Redesigning a minibinder against a DUF4406 domain-containing protein

The target was a DUF4406 domain-containing protein from Bacteroidales: MKKVYISLPISGQNLDDVRKRIQETSELLKAKGYIPVSPLEVQTDLNAPYSELMGNDIKALLECDAIILLDGWENSKGCRLEKYAASLYHKPVFINEFIYSI

The starting design was a 78-residue minibinder: MIEEHMEAIIREAKEALERFDPEDEESKELLDAAKFRGEGALSYLENMSEEEREKIRDSYDIYREELEDILEEIRRRQ

Backbone model:
């Protein structure tokens, strides 16, 4: 079963909104037979330094089979880094518009 | 935005086919990734409404035909 990393802006965002977006995307991915991977659920401490948070996210991404980029990713340094990493390691990159098609 | 993404998918799949070497694991992973991405793109096109299709006009047929051809070739190589 393929693991799909959910990439979305987190810094400067309302955390409840981020969790809701992740939950909604996770439910769609599960319905399609994928294993969703949340950038928040891979963290042991959300107050950790950014370098640790981003490092844990990149580790999780590299263990996934694909990435889906949610709206707003273009202006997020974290999302752009994750997209670049996925591309380098030959992991399919999907934009959010593809959520119902994969 | 969607046209740029479609064009990138098609371009990258052609590159994966050109680079493919059945004895090179990285090239095999690249081809499999291109297949997955291409299948998603074709499914997206097939599920577009008539209104959405009109927004991309003649490009719809071009993308669909190129994706179908590319995916057929990938399957043949695997």

Every structure and every effect on binding described here was predicted by computer rather than measured.

The first variant was Y44F, in the binder's second helix, where the tyrosine lay against the target's E97 and F98. Compared with the starting design, Y44F was predicted to reduce affinity. The variant could not be placed on the target with confidence, so there were no new contacts to inspect. Phenylalanine lacks only tyrosine's hydroxyl, which suggests that a polar tip on the ring was useful here.

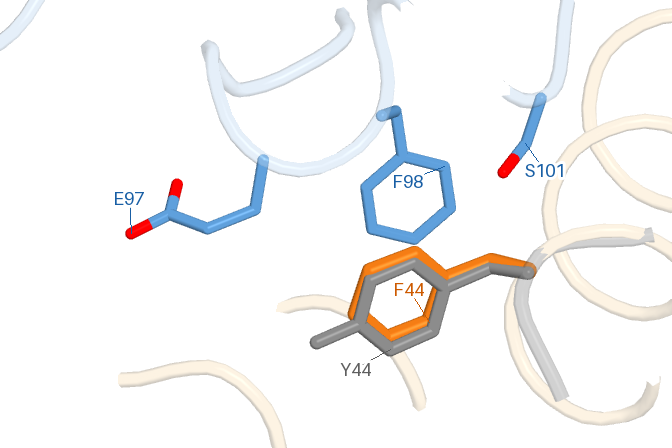
Y44F, with the old side chain in gray, the new one in orange, and the target's E97, F98 and S101 in blue. Dashes in these pictures mark polar contacts in a single prediction; the text follows the consensus of the predictions, so the two can differ.

F36V changed another ring on the second helix, one that touched the target's K2, Y34, P92 and F94. In comparison to the starting design, the binder carrying it showed a predicted loss of affinity, and its position on the target became uncertain. A short, branched valine probably could not span the patch that the ring had covered.

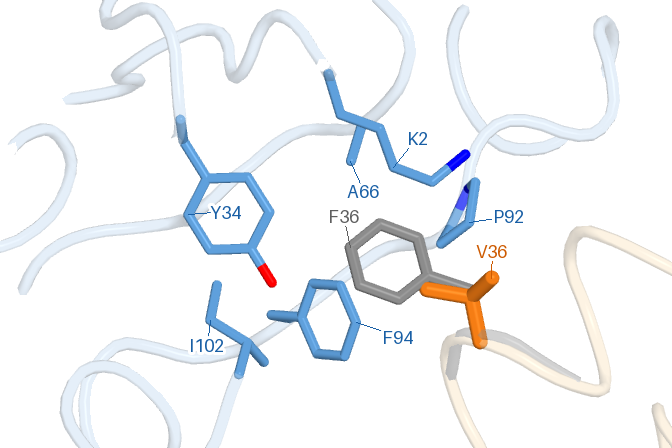
F36V laid onto the earlier design's pose, with the target's K2, Y34, A66, P92, F94 and I102.

In the binder's first helix, M6R replaced a methionine that rested on the target's F98. Taken on its own, it appeared to disfavor binding in the predictions. No reliable complex emerged, though putting a charge where a nonpolar side chain had covered an aromatic ring is a plausible cost.

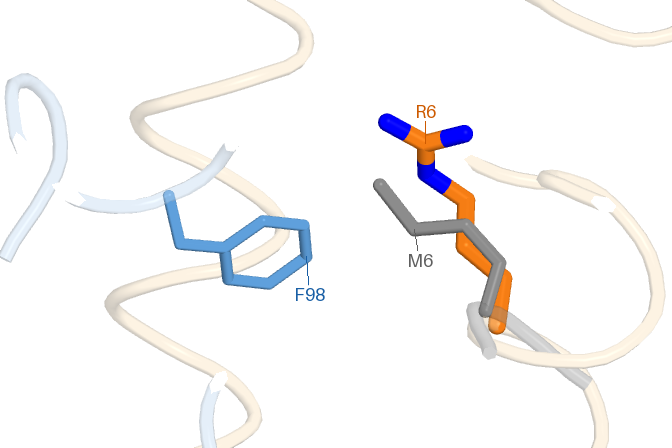
M6R laid onto the earlier design's pose, with the target's F98.

Back on the second helix, R37F replaced an arginine that lay along the target's P92 and F94 and hydrogen-bonded to the backbone of V93. The variant gave a predicted affinity loss, and the starting design remained the current lead. There was no trustworthy bound structure to explain the result; one possibility is that a rigid ring fitted poorly where a flexible chain had been.

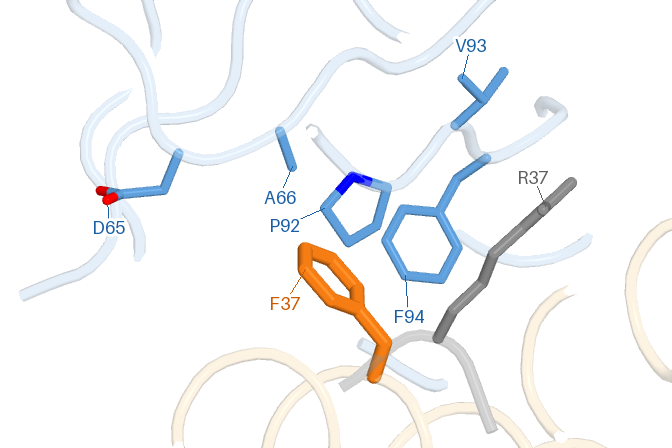
R37F beside the target's D65, A66, P92, V93 and F94.

R37L exchanged the same arginine, with its contacts to the target's P92, V93 and F94, for leucine. When it went into the binder, predicted affinity rose, and the variant became the current lead. Leucine gave up the hydrogen bond but kept the packing against P92 and F94. This nonpolar surface seemed to prefer a medium-sized aliphatic side chain, which avoids the cost of partly burying a charge.

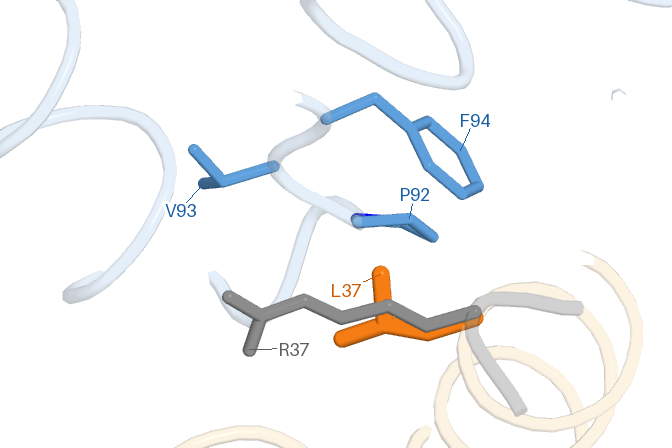
R37L beside the target's P92, V93 and F94.

With R37L in place, F36W enlarged the ring that met the target's K2, Y34, P92 and F94. Compared with the current lead, it was predicted to enhance affinity greatly, and it was carried forward. Tryptophan kept those partners and also reached the target's D65, A66 and I102. Its broader ring probably filled the site more completely, enough to outweigh a lost hydrogen bond between the binder's S43 and the backbone of the target's S101.

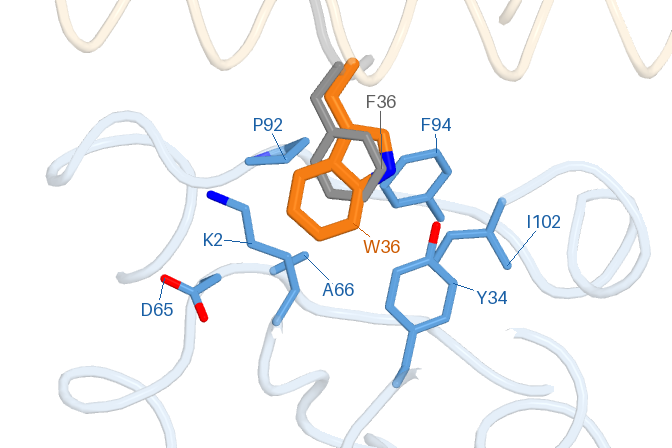
F36W among the target's K2, Y34, D65, A66, P92, F94 and I102.

W36M put a flexible chain in place of that tryptophan, which touched the target's K2, Y34, D65, A66, P92, F94 and I102. Against the current lead, the binder carrying W36M showed a large loss of predicted affinity. Methionine still met Y34, A66, P92 and F94 but let go of K2, D65 and I102. Together with the valine result, this suggested that the site called for a broad, flat side chain and that being hydrophobic was not enough.

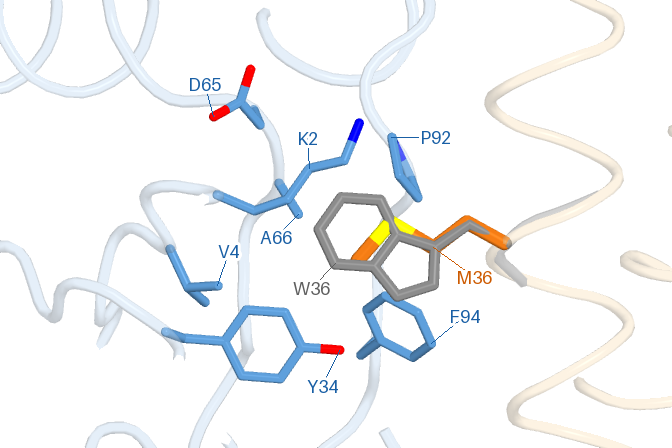
W36M among the target's K2, V4, Y34, D65, A66, P92 and F94.

A41F enlarged a second-helix alanine that sat against the target's F98. By itself, the substitution appeared to disfavor modelled binding, so alanine stayed. The new ring also touched F98, as the binder's L37 now did, and the binder's I2 picked up the target's I95 and E97. These added contacts did not explain the loss. Perhaps a small residue here let the helix settle more comfortably on the target.

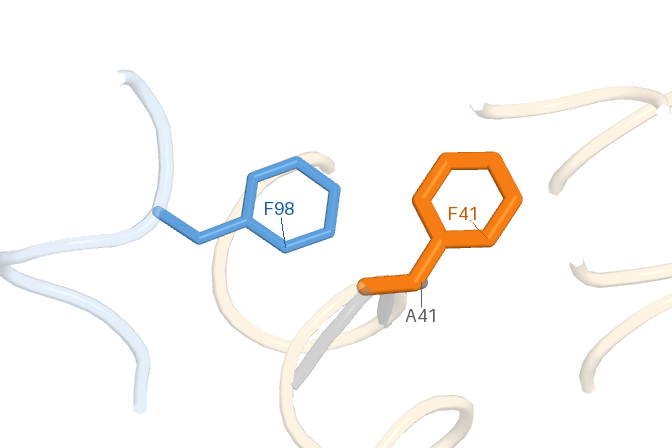
A41F next to the target's F98.

L37S placed a small polar residue where the current lead's leucine leaned on the target's F94. The predicted result was a loss of affinity. Serine only grazed P92 and F94, the binder's W36 lost the target's I102, and the backbone of the binder's Y44 lost a hydrogen bond to the target's S101. The binder's H5 gained contact with the target's F94 and a hydrogen bond to the V93 backbone, but these apparently could not replace leucine's nonpolar packing.

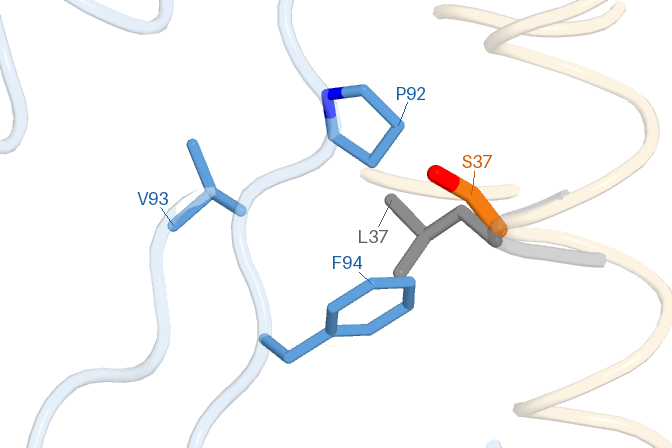
L37S beside the target's P92, V93 and F94.

G40N added a side chain at a second-helix glycine that had only brushed the target's F98 and S101. With it in the binder, computed affinity fell sharply. Asparagine lay against the target's F94 and F98 and hydrogen-bonded to the backbone of S101, while the binder's W36 slipped away from I102. Burying a polar amide against aromatic rings likely cost more in lost hydration than the hydrogen bond returned.

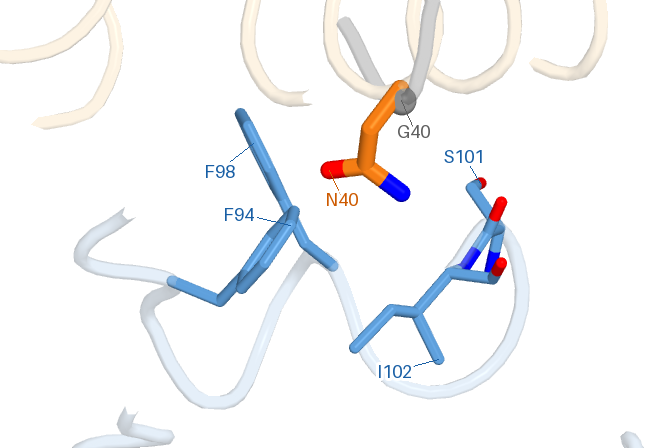
G40N with the target's F94, F98, S101 and I102.

E29R/L37Y/A41L changed three positions along the second helix. The binder's E29 had made only glancing contact with the target's H90, while L37 touched F94 and A41 touched F98. Compared with the current lead, the combination was predicted to reduce affinity greatly.

The binder shifted on the target. Its R29 hydrogen-bonded to the backbone of the target's Y89 and H90 but came close to the like charge of K91. Its Y37 covered the target's P92, V93 and F94 and hydrogen-bonded to the V93 backbone, while L41 found no lasting partner. The binder's D32 gained a salt bridge with the target's K2, and W36 gained contact with V4 and a hydrogen bond to Y34. Meanwhile the binder's H5 and I9 lost the target's I95 and F98, respectively, and E26 lost its hydrogen bond to H90. Charge repulsion and a loosened first helix may both have contributed, but no single substitution could be blamed.

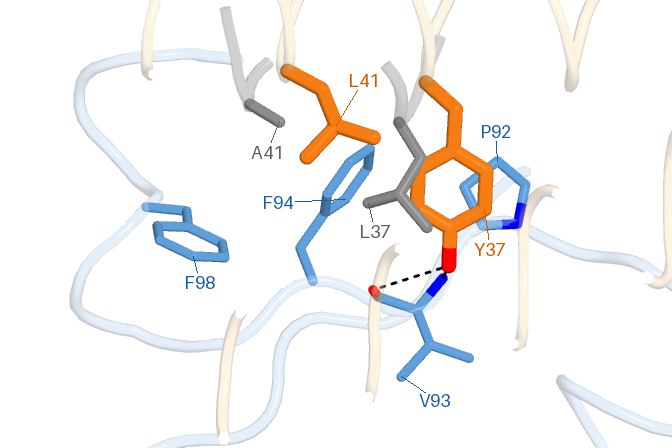
L37Y and A41L with the target's P92, V93, F94 and F98.

M6W/I9V/L30Y altered two first-helix residues, M6 and I9, that rested on the target's F98, along with the second helix's L30, which rested on the target's H90. In comparison to the current lead, this binder showed a large predicted loss of affinity. W6 and Y30 kept their predecessors' partners, but the shorter V9 no longer held contact with the target. The binder's R19 gained a hydrogen bond to H90, and W36 again reached the target's V4 and hydrogen-bonded to Y34. Poorer packing around F98 was a possible cause, although the three effects could not be separated.

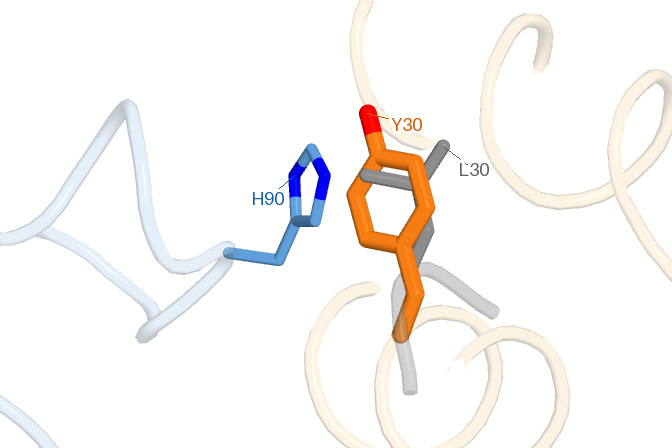
L30Y next to the target's H90.

L37V shortened the binder leucine that leaned on the target's F94. Taken alone, it appeared to disfavor binding strongly in the predictions. Valine touched the target's P92 and F94, and the binder's W36 lost I102, changes too modest to explain so large a drop. Valine branches close to the backbone and suits helices less well than leucine. With arginine, phenylalanine and serine also faring worse, leucine's particular reach and shape seemed to matter.

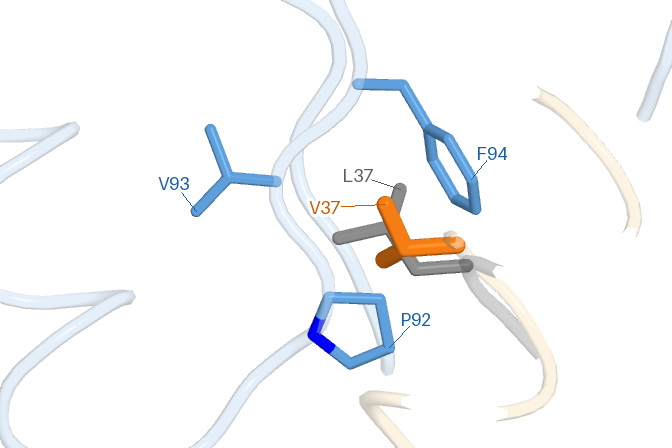
L37V beside the target's P92, V93 and F94.

E26P/G40V/E66Q combined three substitutions. The binder's E26, early in the second helix, had touched and hydrogen-bonded to the target's H90; G40 had skimmed the target's F98 and S101; and E66, in the third helix, had no regular contact with the target. The variant gave a predicted affinity gain and became the current lead, with all three substitutions carried forward.

V40 nestled against the target's F94, F98, S101 and I102, while neither P26 nor Q66 kept up any contact. The binder's W36 lost I102 here too, so that contact was evidently dispensable. A compact nonpolar side chain plausibly suited the aromatic surroundings that asparagine had not. However, G40V was never tested alone, and the other substitutions could have helped through the binder's own structure or charge.

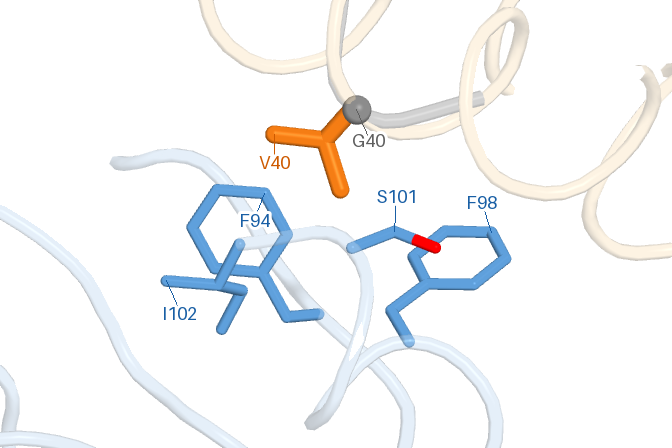
G40V with the target's F94, F98, S101 and I102.

Y44I replaced the tyrosine that lay against the target's E97 and F98 and whose backbone hydrogen-bonded to S101. When it went into the current lead, predicted affinity fell steeply. Isoleucine touched F98 and S101 but lost E97 and the hydrogen bond, and the binder's M6 came away from F98. Since phenylalanine had also fallen short, this position probably benefited from both tyrosine's long ring and its hydroxyl.

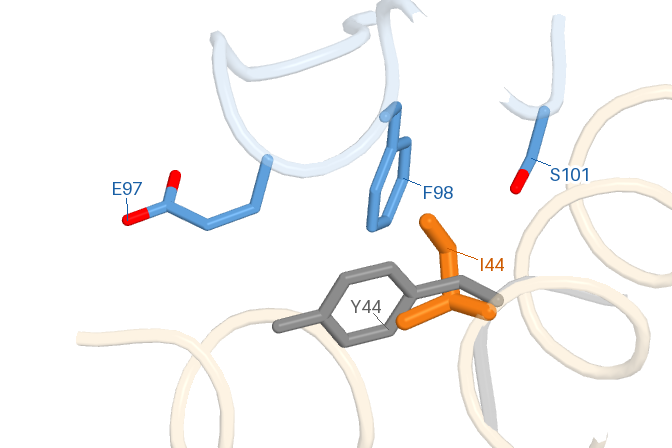
Y44I with the target's E97, F98 and S101.

H5Y/A33G/Y44P changed the first helix's H5, which touched the target's I95, and the second helix's A33, which touched P92, along with the same tyrosine beside E97, F98 and S101. Compared with the current lead, the set was predicted to reduce affinity greatly. No dependable binding arrangement was found. Glycine and proline both tend to destabilize the body of a helix, so the second helix may have suffered on top of losing its tyrosine, but each substitution's share was unknown.

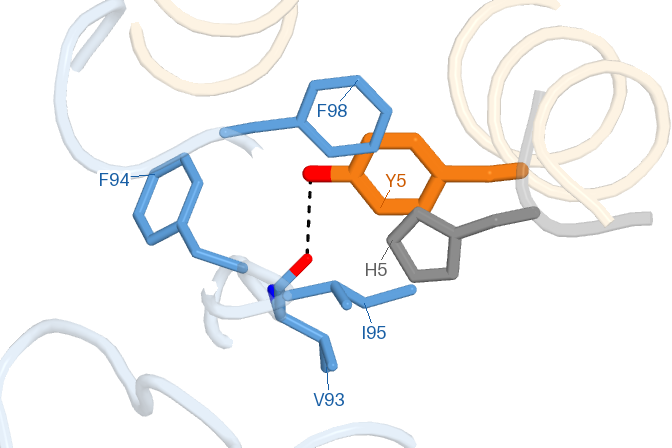
H5Y with the target's V93, F94, I95 and F98.

H5I swapped the histidine resting on the target's I95 for an aliphatic residue. In comparison to the current lead, the binder carrying it showed essentially no change in predicted affinity, and histidine was kept. Isoleucine still touched I95. The binder's E29 gained the target's H90, L37 traded P92 for F98, and I2 lost F98. These rearrangements may have roughly cancelled, and covering I95 did not seem to require histidine.

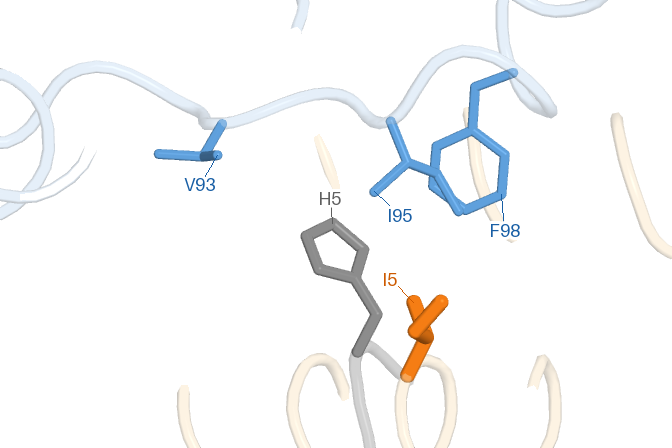
H5I with the target's V93, I95 and F98.

The best design overall carried E26P/F36W/R37L/G40V/E66Q. It was predicted to bind far better than the starting design, and its interface was modelled with confidence.

Its sequence was: MIEEHMEAIIREAKEALERFDPEDEPSKELLDAAKWLGEVALSYLENMSEEEREKIRDSYDIYREQLEDILEEIRRRQ

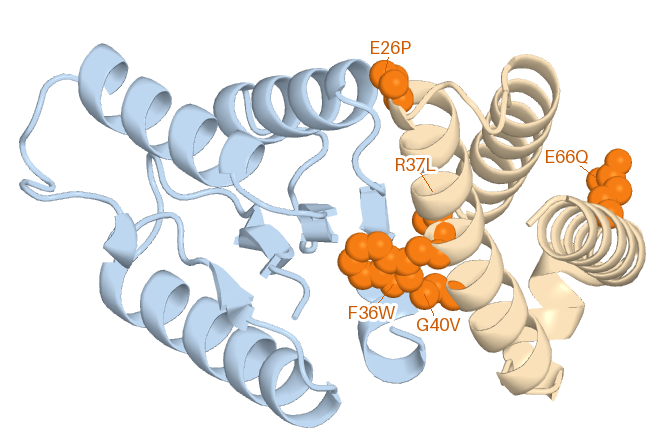
The whole final complex, with the target in pale blue, the binder in pale orange, and side chains that differ from the start as orange spheres.

Against this target, the predictions favored closely fitted, mostly nonpolar packing led by the binder's second helix. Position 36 did best with a broad tryptophan ring across the target's K2, Y34, D65, A66, P92 and F94. Position 37 preferred leucine against P92 and F94, and position 44 preferred tyrosine beside E97 and F98. Between them, the best design had a small alanine at 41 and a compact valine at 40, though the valine was supported only as part of a combination. The binder's I2, M6 and I9 completed the cover of the target's F98, its L30 and A33 met H90 and P92, and position 5 accepted either histidine or isoleucine against I95.

The predictions argued against shrinking position 36, departing from leucine at 37 or tyrosine at 44, adding bulk at 41, and placing a charge at 6 or a polar amide at 40. Extra contacts and hydrogen bonds often turned up in variants with lower predicted affinity, so the better guide was whether each side chain matched the shape and polarity of the surface it covered.